# Side-chain preferences of a minibinder against a BadM/Rrf2 family regulator

The target was a BadM/Rrf2 family transcriptional regulator from *Sphingomonas*.

Target sequence: MSHISTAVEYALHTLLYIIDLPDDAAAPSSKDLATLRALPVKFMAGVTTKLNKAGIVVATEGMRGGIRLARSAEEISFYDVVIAVDGQKALFDCRNVRHACPLYGQTPPAWATSGVCGIHAVMLEADARMKDVLKARTLRDMADHAATRVPAEFREETRIWLENRSQTRRRTSSSPEGIAKSAEMTEVKICPK

Starting binder sequence: GMSDEEIDELIEELKEMSVDDFFDAFEEYEDDIDANNARLRQAFYDIILEFFDEYGEDAFMEP

The predicted pose of the binder on its target:
């Protein structure tokens, strides 16, 4: 069973849309990111919320606001994303199986119970090496690698798509359909003024 | 903006919503540039996390 969930992979791929987003560009909502990744909106909302709780992303305000990176990409490791999405997980729980043996008599000998058992030690080393690899790789590394593969035309197409989406908010408010929503929101206690 | 009392009332409504109604409200919240409020945003985020803790993330991978 994988220690790292599929949600972590989705989170990392989603962050590629955010890392190098220019300050003056329209930022994506959770719904926009769900569309770009072809994932359910509820799932994407959960991923972005976990990333926000961990201080990896923030929600910005305004017509062009949305989800942006909260810290420099070079300061955020793959491990930070794993913890944000999956939480802390143990690879191996020691069940103290070394303590129980009929050959020990009344008291286990010191060699049998001192320190970490050899089997558990191997699992701890594997876990530590995996964490070291994830801690050593940053979102900056990921984005730089992606930039060698992703065509410039696709990145520009994405930016334009996001820009058009941000302007839908303005048009919804000004259109007959937007007026209908505004009238409903005026009736509902959400926007009284 | 909304008064503190209006925000409190909305937060209580959010807590009583079904999962589907809640996420519909969240989509409206994200699209409404005038509704952006730190208390309201945090309430949405808290409830999203509660749903994920309760049902697991796999429950929300269905299209």
């Amino acid at each position: 069973m994988s220690h790292i969930s599929t949600a972590v992979e989705y989170a990392l791929h989603t962050l590629l849309y955010i890392i190098d987003l220019p300050d003056d560009a329209a930022a994506p909502s959770s719904k926009d990111l769900a569309t770009l990744r072809a994932l359910p909106v509820k799932f994407m909302a959960g991923v972005t919320t976990k990333l926000n709780k961990a201080g990896i992303v923030v929600a910005t305000e305004g017509m062009r606001g949305g989800i942006r990176l909260a810290r420099s990409a070079e300061e955020i490791s793959f491990y930070d994303v794993v913890i944000a999405v999956d939480g802390q997980k143990a690879l191996f729980d020691c069940r103290n199986v070394r303590h129980a043996c009929p050959l020990y008599g009344q008291t286990p000998p010191a060699w049998a119970t001192s320190g970490v058992c050899g089997i558990h030690a191997v699992m701890l080393e594997a876990d530590a090496r995996m964490k070291d690899v994830l801690k050593a790789r940053t979102l900056r590394d990921m984005a730089d690698h992606a930039a060698t593969r992703v065509p410039a035309e696709f990145r520009e197409e994405t930016r334009i798509w996001l820009e058009n989406r941000s302007q839908t908010r303005r048009r919804t408010s000004s259109s007959p359909e937007g007026i209908a929503k505004s009238a409903e929101m005026t009736e509902v206690k959400i926007c009284p003024k | 903006g909304m008064s503190d009392e209006e925000i409190d009332e909305l937060i209580e409504e959010l807590k009583e919503m079904s999962v589907d109604d809640f996420f519909d409200a969240f989509e409206e919240y994200e699209d409404d540039i005038d509704a952006n409020n730190a208390r309201l945003r945090q309430a949405f985020y808290d409830i999203i996390l509660e749903f994920f803790d309760e049902y697991g993330e796999d429950a929300f991978m269905e299209p």

All structures and binding effects described here were computed predictions rather than measurements.

## 1. D20→I

The D20→I variant was compared with the starting design, and its predicted binding was judged far worse. In the binder's second helix, D20 had formed a salt bridge with target K42, whereas isoleucine found no stable partner. Contacts gained elsewhere did not compensate, suggesting that the charge pair mattered. The starting sequence remained the working design.

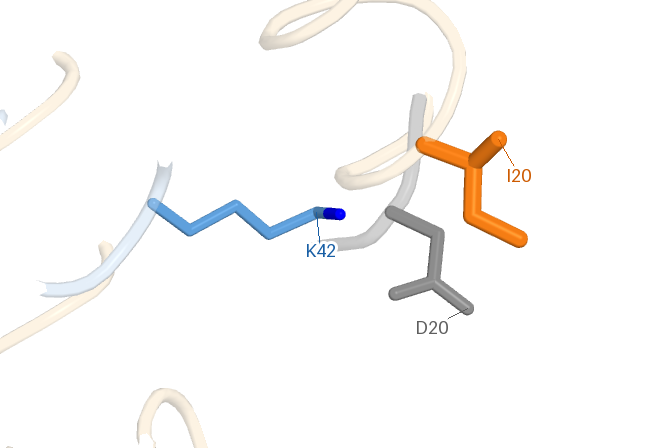
D20→I beside target K42, with the old side chain in gray, the new one in orange and the target in blue. These views use one predicted model apiece and draw its polar contacts as dashes; the text follows the consensus of the predictions, so the two can differ.

## 2. E30→D and R41→F

For E30→D with R41→F, the predicted outcome was a large loss of affinity. Binder E30, in helix 2, had rested against target S29 and S30 and hydrogen-bonded to S30. The shorter aspartate still bonded to this segment, while F41 in helix 3 settled against target A59, which arginine had only grazed. However, the binder shifted, losing packing contacts with target K42, E61 and G62. Neither mutation could be blamed individually, and both were discarded.

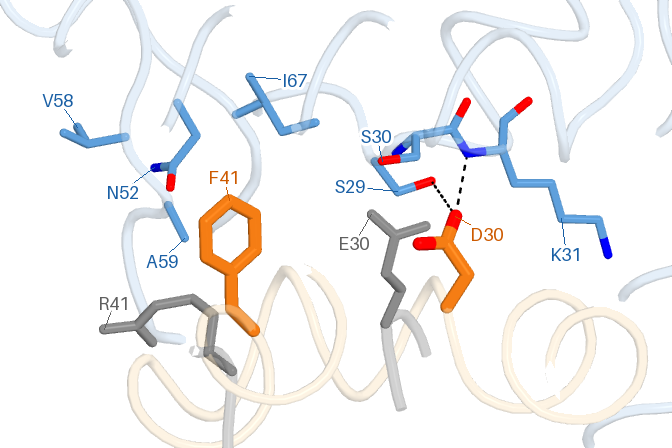
E30→D and R41→F, with target residues including S29, S30, K31 and A59.

## 3. D32→N and N36→R

The variant carrying D32→N and N36→R was predicted to bind better. Both positions lay in the binder loop between helices 2 and 3. N36 had lain against target E61; arginine instead hydrogen-bonded to the backbone of target G62, despite approaching the like charge of target R169. N32 brushed target S173, where aspartate had made no lasting contact. Either the new bond or the removal of a negative charge might have helped, and both mutations entered the working design.

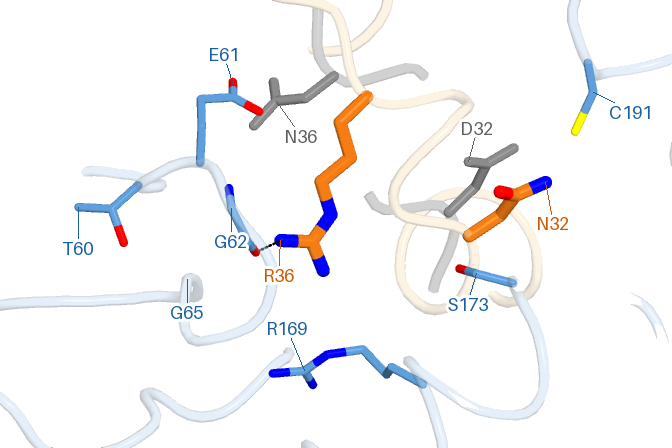
D32→N and N36→R, with target residues including E61, G62, R169 and S173.

## 4. F26→R

F26→R was assessed next, and the computed verdict was a large loss. Binder F26, in helix 2, had covered target A45, but the variant could not be placed reliably on the target. A charged side chain was probably ill suited to this small nonpolar surface. Phenylalanine was retained.

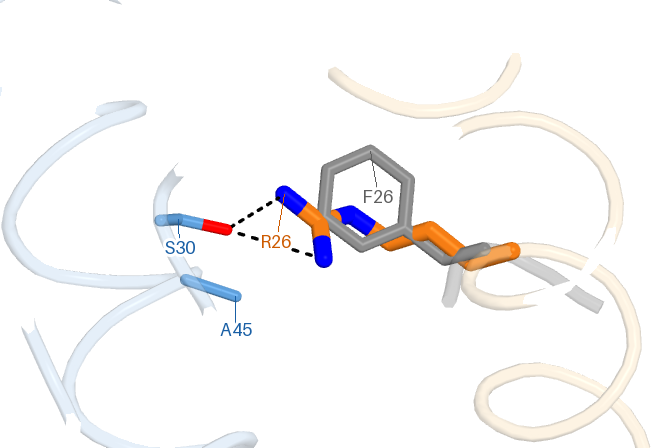
F26→R with target S30 and A45.

## 5. F52→W

Given F52→W, the binder was expected to bind the target better. F52, in helix 3, had contacted target F43, G46 and K50, and tryptophan kept these partners while also reaching A7. The larger ring plausibly covered more of the surface around G46, which has no side chain. Binder E57 also exchanged its salt bridge with target K50 for a hydrogen bond to the backbone of target A7. The mutation was carried forward.

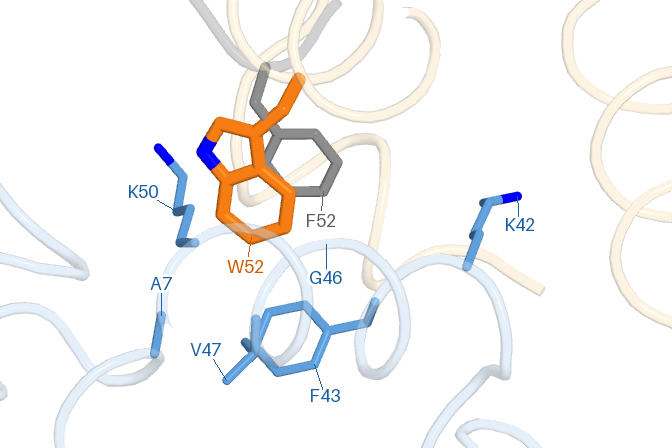
F52→W with target residues including A7, F43, G46 and K50.

## 6. E9→A and L49→D

Set against the working design, the variant with E9→A and L49→D was judged worse in predicted binding. In binder helix 1, alanine gave up a glancing contact with target I190. In helix 3, L49 had lain against target T49 and K50; aspartate still touched T49 and formed salt bridges with target K50 and K53. These may have been a poor exchange for nonpolar packing, although this step alone could not separate the mutations. Neither was kept.

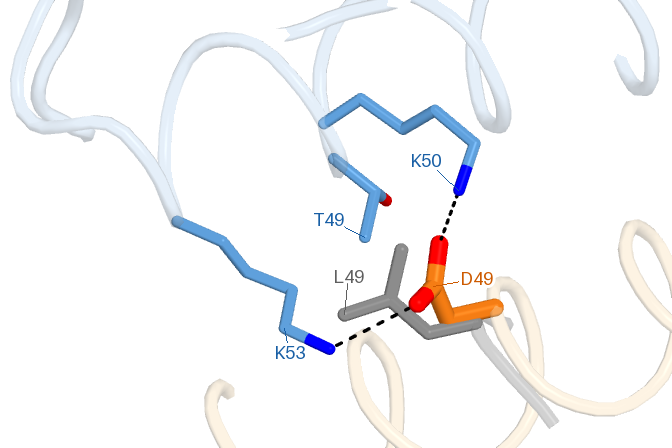
L49→D with target T49, K50 and K53.

## 7. F23→L

For F23→L, the predicted outcome was a steep fall in affinity. At this helix 2 position, both side chains lay against target K42, so the local contacts did not explain the result. One possibility was that a flat ring supported the lysine's hydrocarbon stem better than branched leucine could. The working design kept F23.

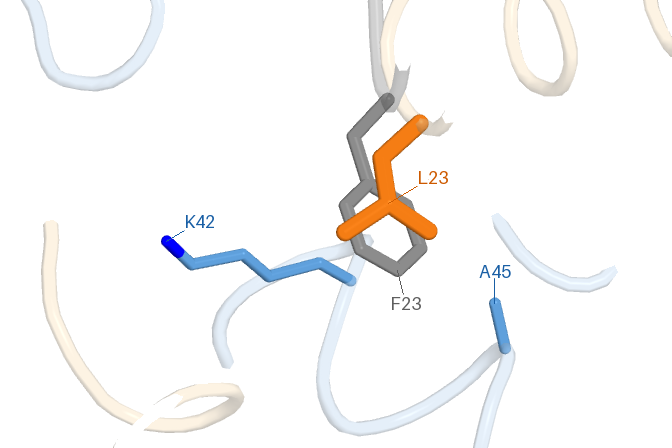
F23→L with target K42 and A45.

## 8. I48→L and L49→E

The variant combining I48→L and L49→E was modelled as binding far worse. In binder helix 3, I48 had spanned target A45 and T49, but leucine reached only A45. Glutamate at position 49 also left T49, forming salt bridges with target K50 and K53. Withdrawal of both side chains from T49 offered a plausible explanation, though their separate costs were unknown. The pair was rejected.

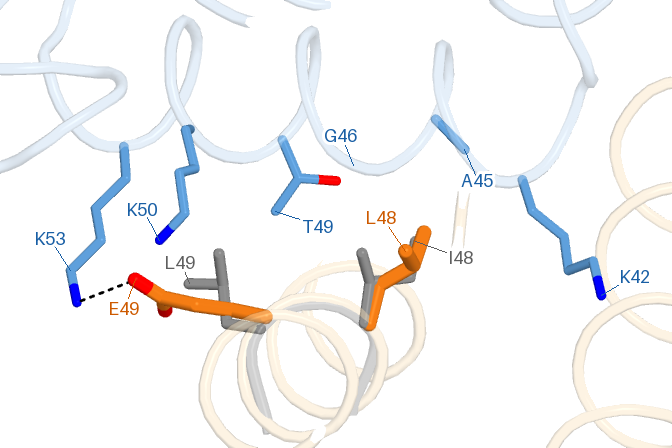
I48→L and L49→E, with target residues including A45, T49, K50 and K53.

## 9. Y45→G

For Y45→G, the computed verdict was neutral. Binder Y45, in helix 3, had leaned on target T49 and N52, whereas glycine only skimmed T49. New contacts, including a salt bridge from binder D46 to target K53, may have offset the missing ring. The mutation was not adopted.

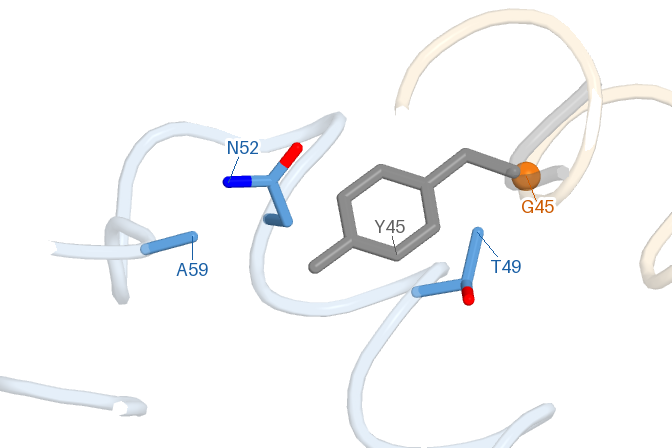
Y45→G with target T49, N52 and A59.

## 10. L49→D

Given L49→D alone, the binder was expected to bind worse. Aspartate preserved leucine's contacts with target T49 and K50 and added salt bridges to target K50 and K53. Exposed charge pairs often repay little of the cost of displacing water, so a hydrophobic side chain probably suited this site better, despite the nearby lysines. Leucine stayed.

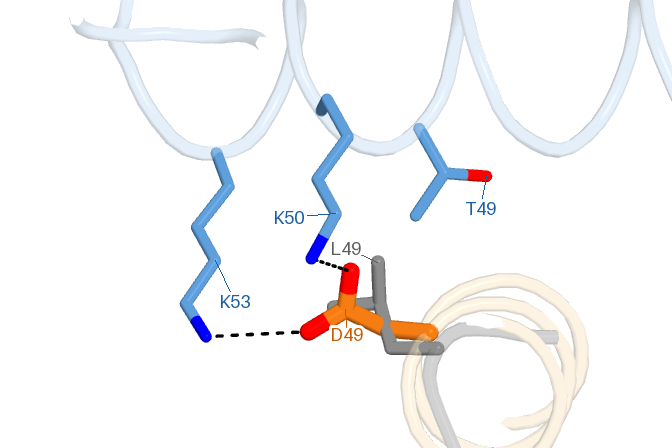
L49→D beside target T49, K50 and K53.

## 11. E57→A

The E57→A variant was compared with the working design, and its predicted binding was judged worse. From binder helix 4, E57 had hydrogen-bonded to target T6 and the backbone of A7, while resting on target A7 and F43. Alanine kept only a marginal contact with F43, suggesting that glutamate's reach and hydrogen bonds were useful. E57 was retained.

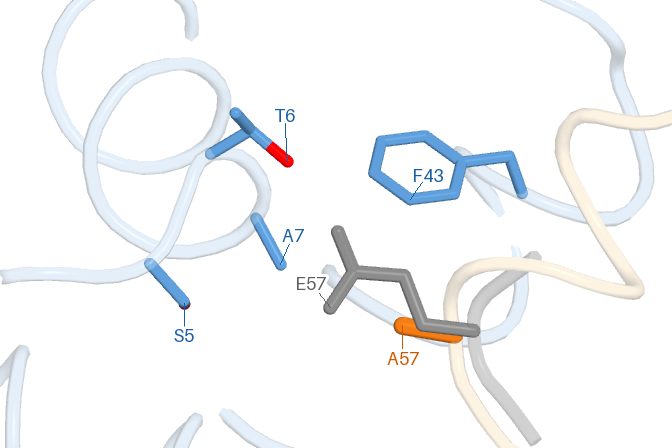
E57→A with target S5, T6, A7 and F43.

## 12. A35→I and I48→K

For A35→I with I48→K, the predicted outcome was a large loss of affinity. Binder loop residue A35 had touched target I179, and binder I48 had covered target A45 and T49. The variant yielded no trustworthy bound arrangement. Crowding in the loop or a charge in a nonpolar contact could have been responsible, and both mutations were dropped.

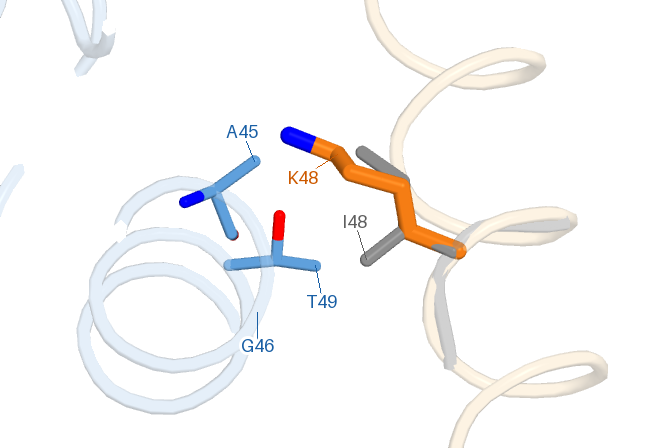
I48→K with target A45, G46 and T49, the variant superimposed on the earlier design's pose.

## 13. E13→S

The E13→S variant was predicted to bind about as well as the working design. E13, in binder helix 1, had contacted target V188, while serine had no persistent partner. That contact therefore appeared dispensable, but the working design was left unchanged.

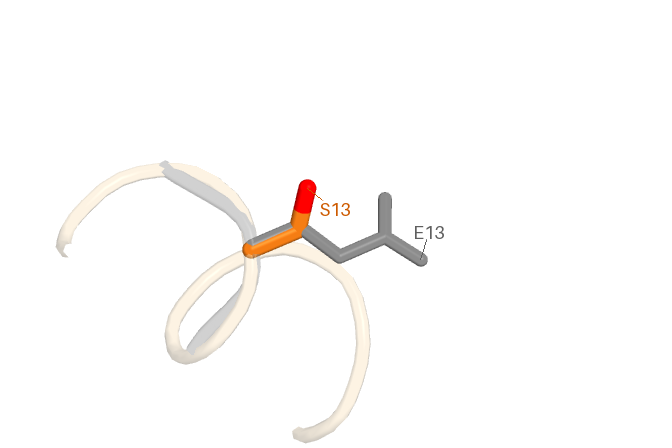
E13→S, with the old binder superimposed on the new pose and no target residue near enough to draw.

## 14. L10→Y and L49→D

L10→Y and L49→D were assessed together, and the computed verdict was a loss. Binder L10 had nestled against target P176 and I179. Tyrosine held neither, and binder M2 and E6 also lost contact with P176. Binder D49 again touched target T49 and paired with K50. Because L49→D had been unfavorable alone, the cost of tyrosine remained uncertain. Neither mutation was kept.

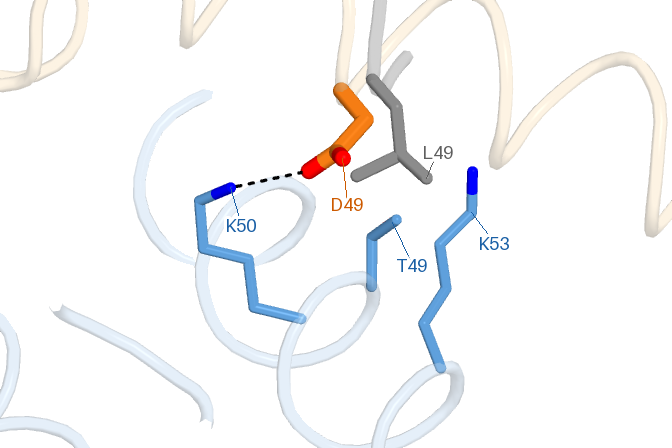
L49→D shown with target T49, K50 and K53.

## 15. E9→A

Given E9→A alone, the binder was expected to bind essentially no differently. Alanine removed a faint contact between binder helix 1 and target I190, apparently at little cost. Together with step 10, this pointed to L49→D as the source of the loss in step 6. E9→A was not adopted.

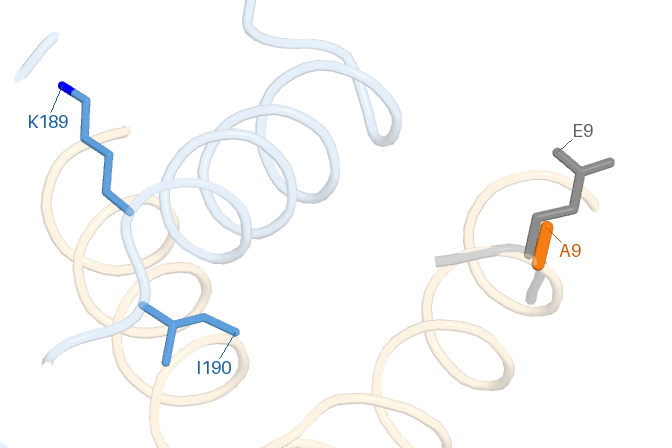
E9→A with target K189 and I190.

## The resulting design and the target's preferences

The best design carried D32→N, N36→R and F52→W. It was predicted to bind better than the starting design, with a confidently modelled interface.

Final binder sequence: GMSDEEIDELIEELKEMSVDDFFDAFEEYEDNIDARNARLRQAFYDIILEFWDEYGEDAFMEP

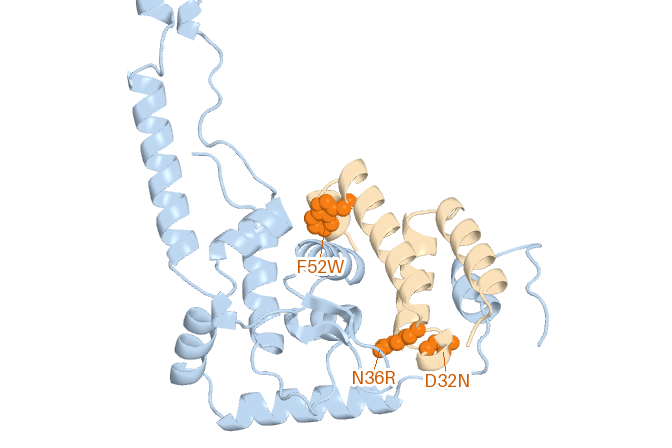
The final complex, with the target in pale blue, the binder in pale orange and the side chains that differ from the start as orange spheres.

The predictions favored a hydrophobic binder face against the target helix spanning K42 to K50. This meant phenylalanines at binder positions 23 and 26 against target K42 and A45, isoleucine at 48 and leucine at 49 around target T49, and tryptophan at 52 reaching target A7 and F43.

Around that face, they favored binder E57 bonding to target T6 and A7, and the loop pair N32 and R36, with arginine reaching the target backbone at G62 and G65. Binder D20 was strongly preferred to isoleucine, although its initial salt bridge with target K42 was absent from the final model. Binder E30 and R41 were supported only as a pair, while E9, E13 and Y45 each tolerated a smaller residue.

The predictions argued against arginine at binder position 26, leucine at 23 and an acid at 49, even where that acid gained salt bridges.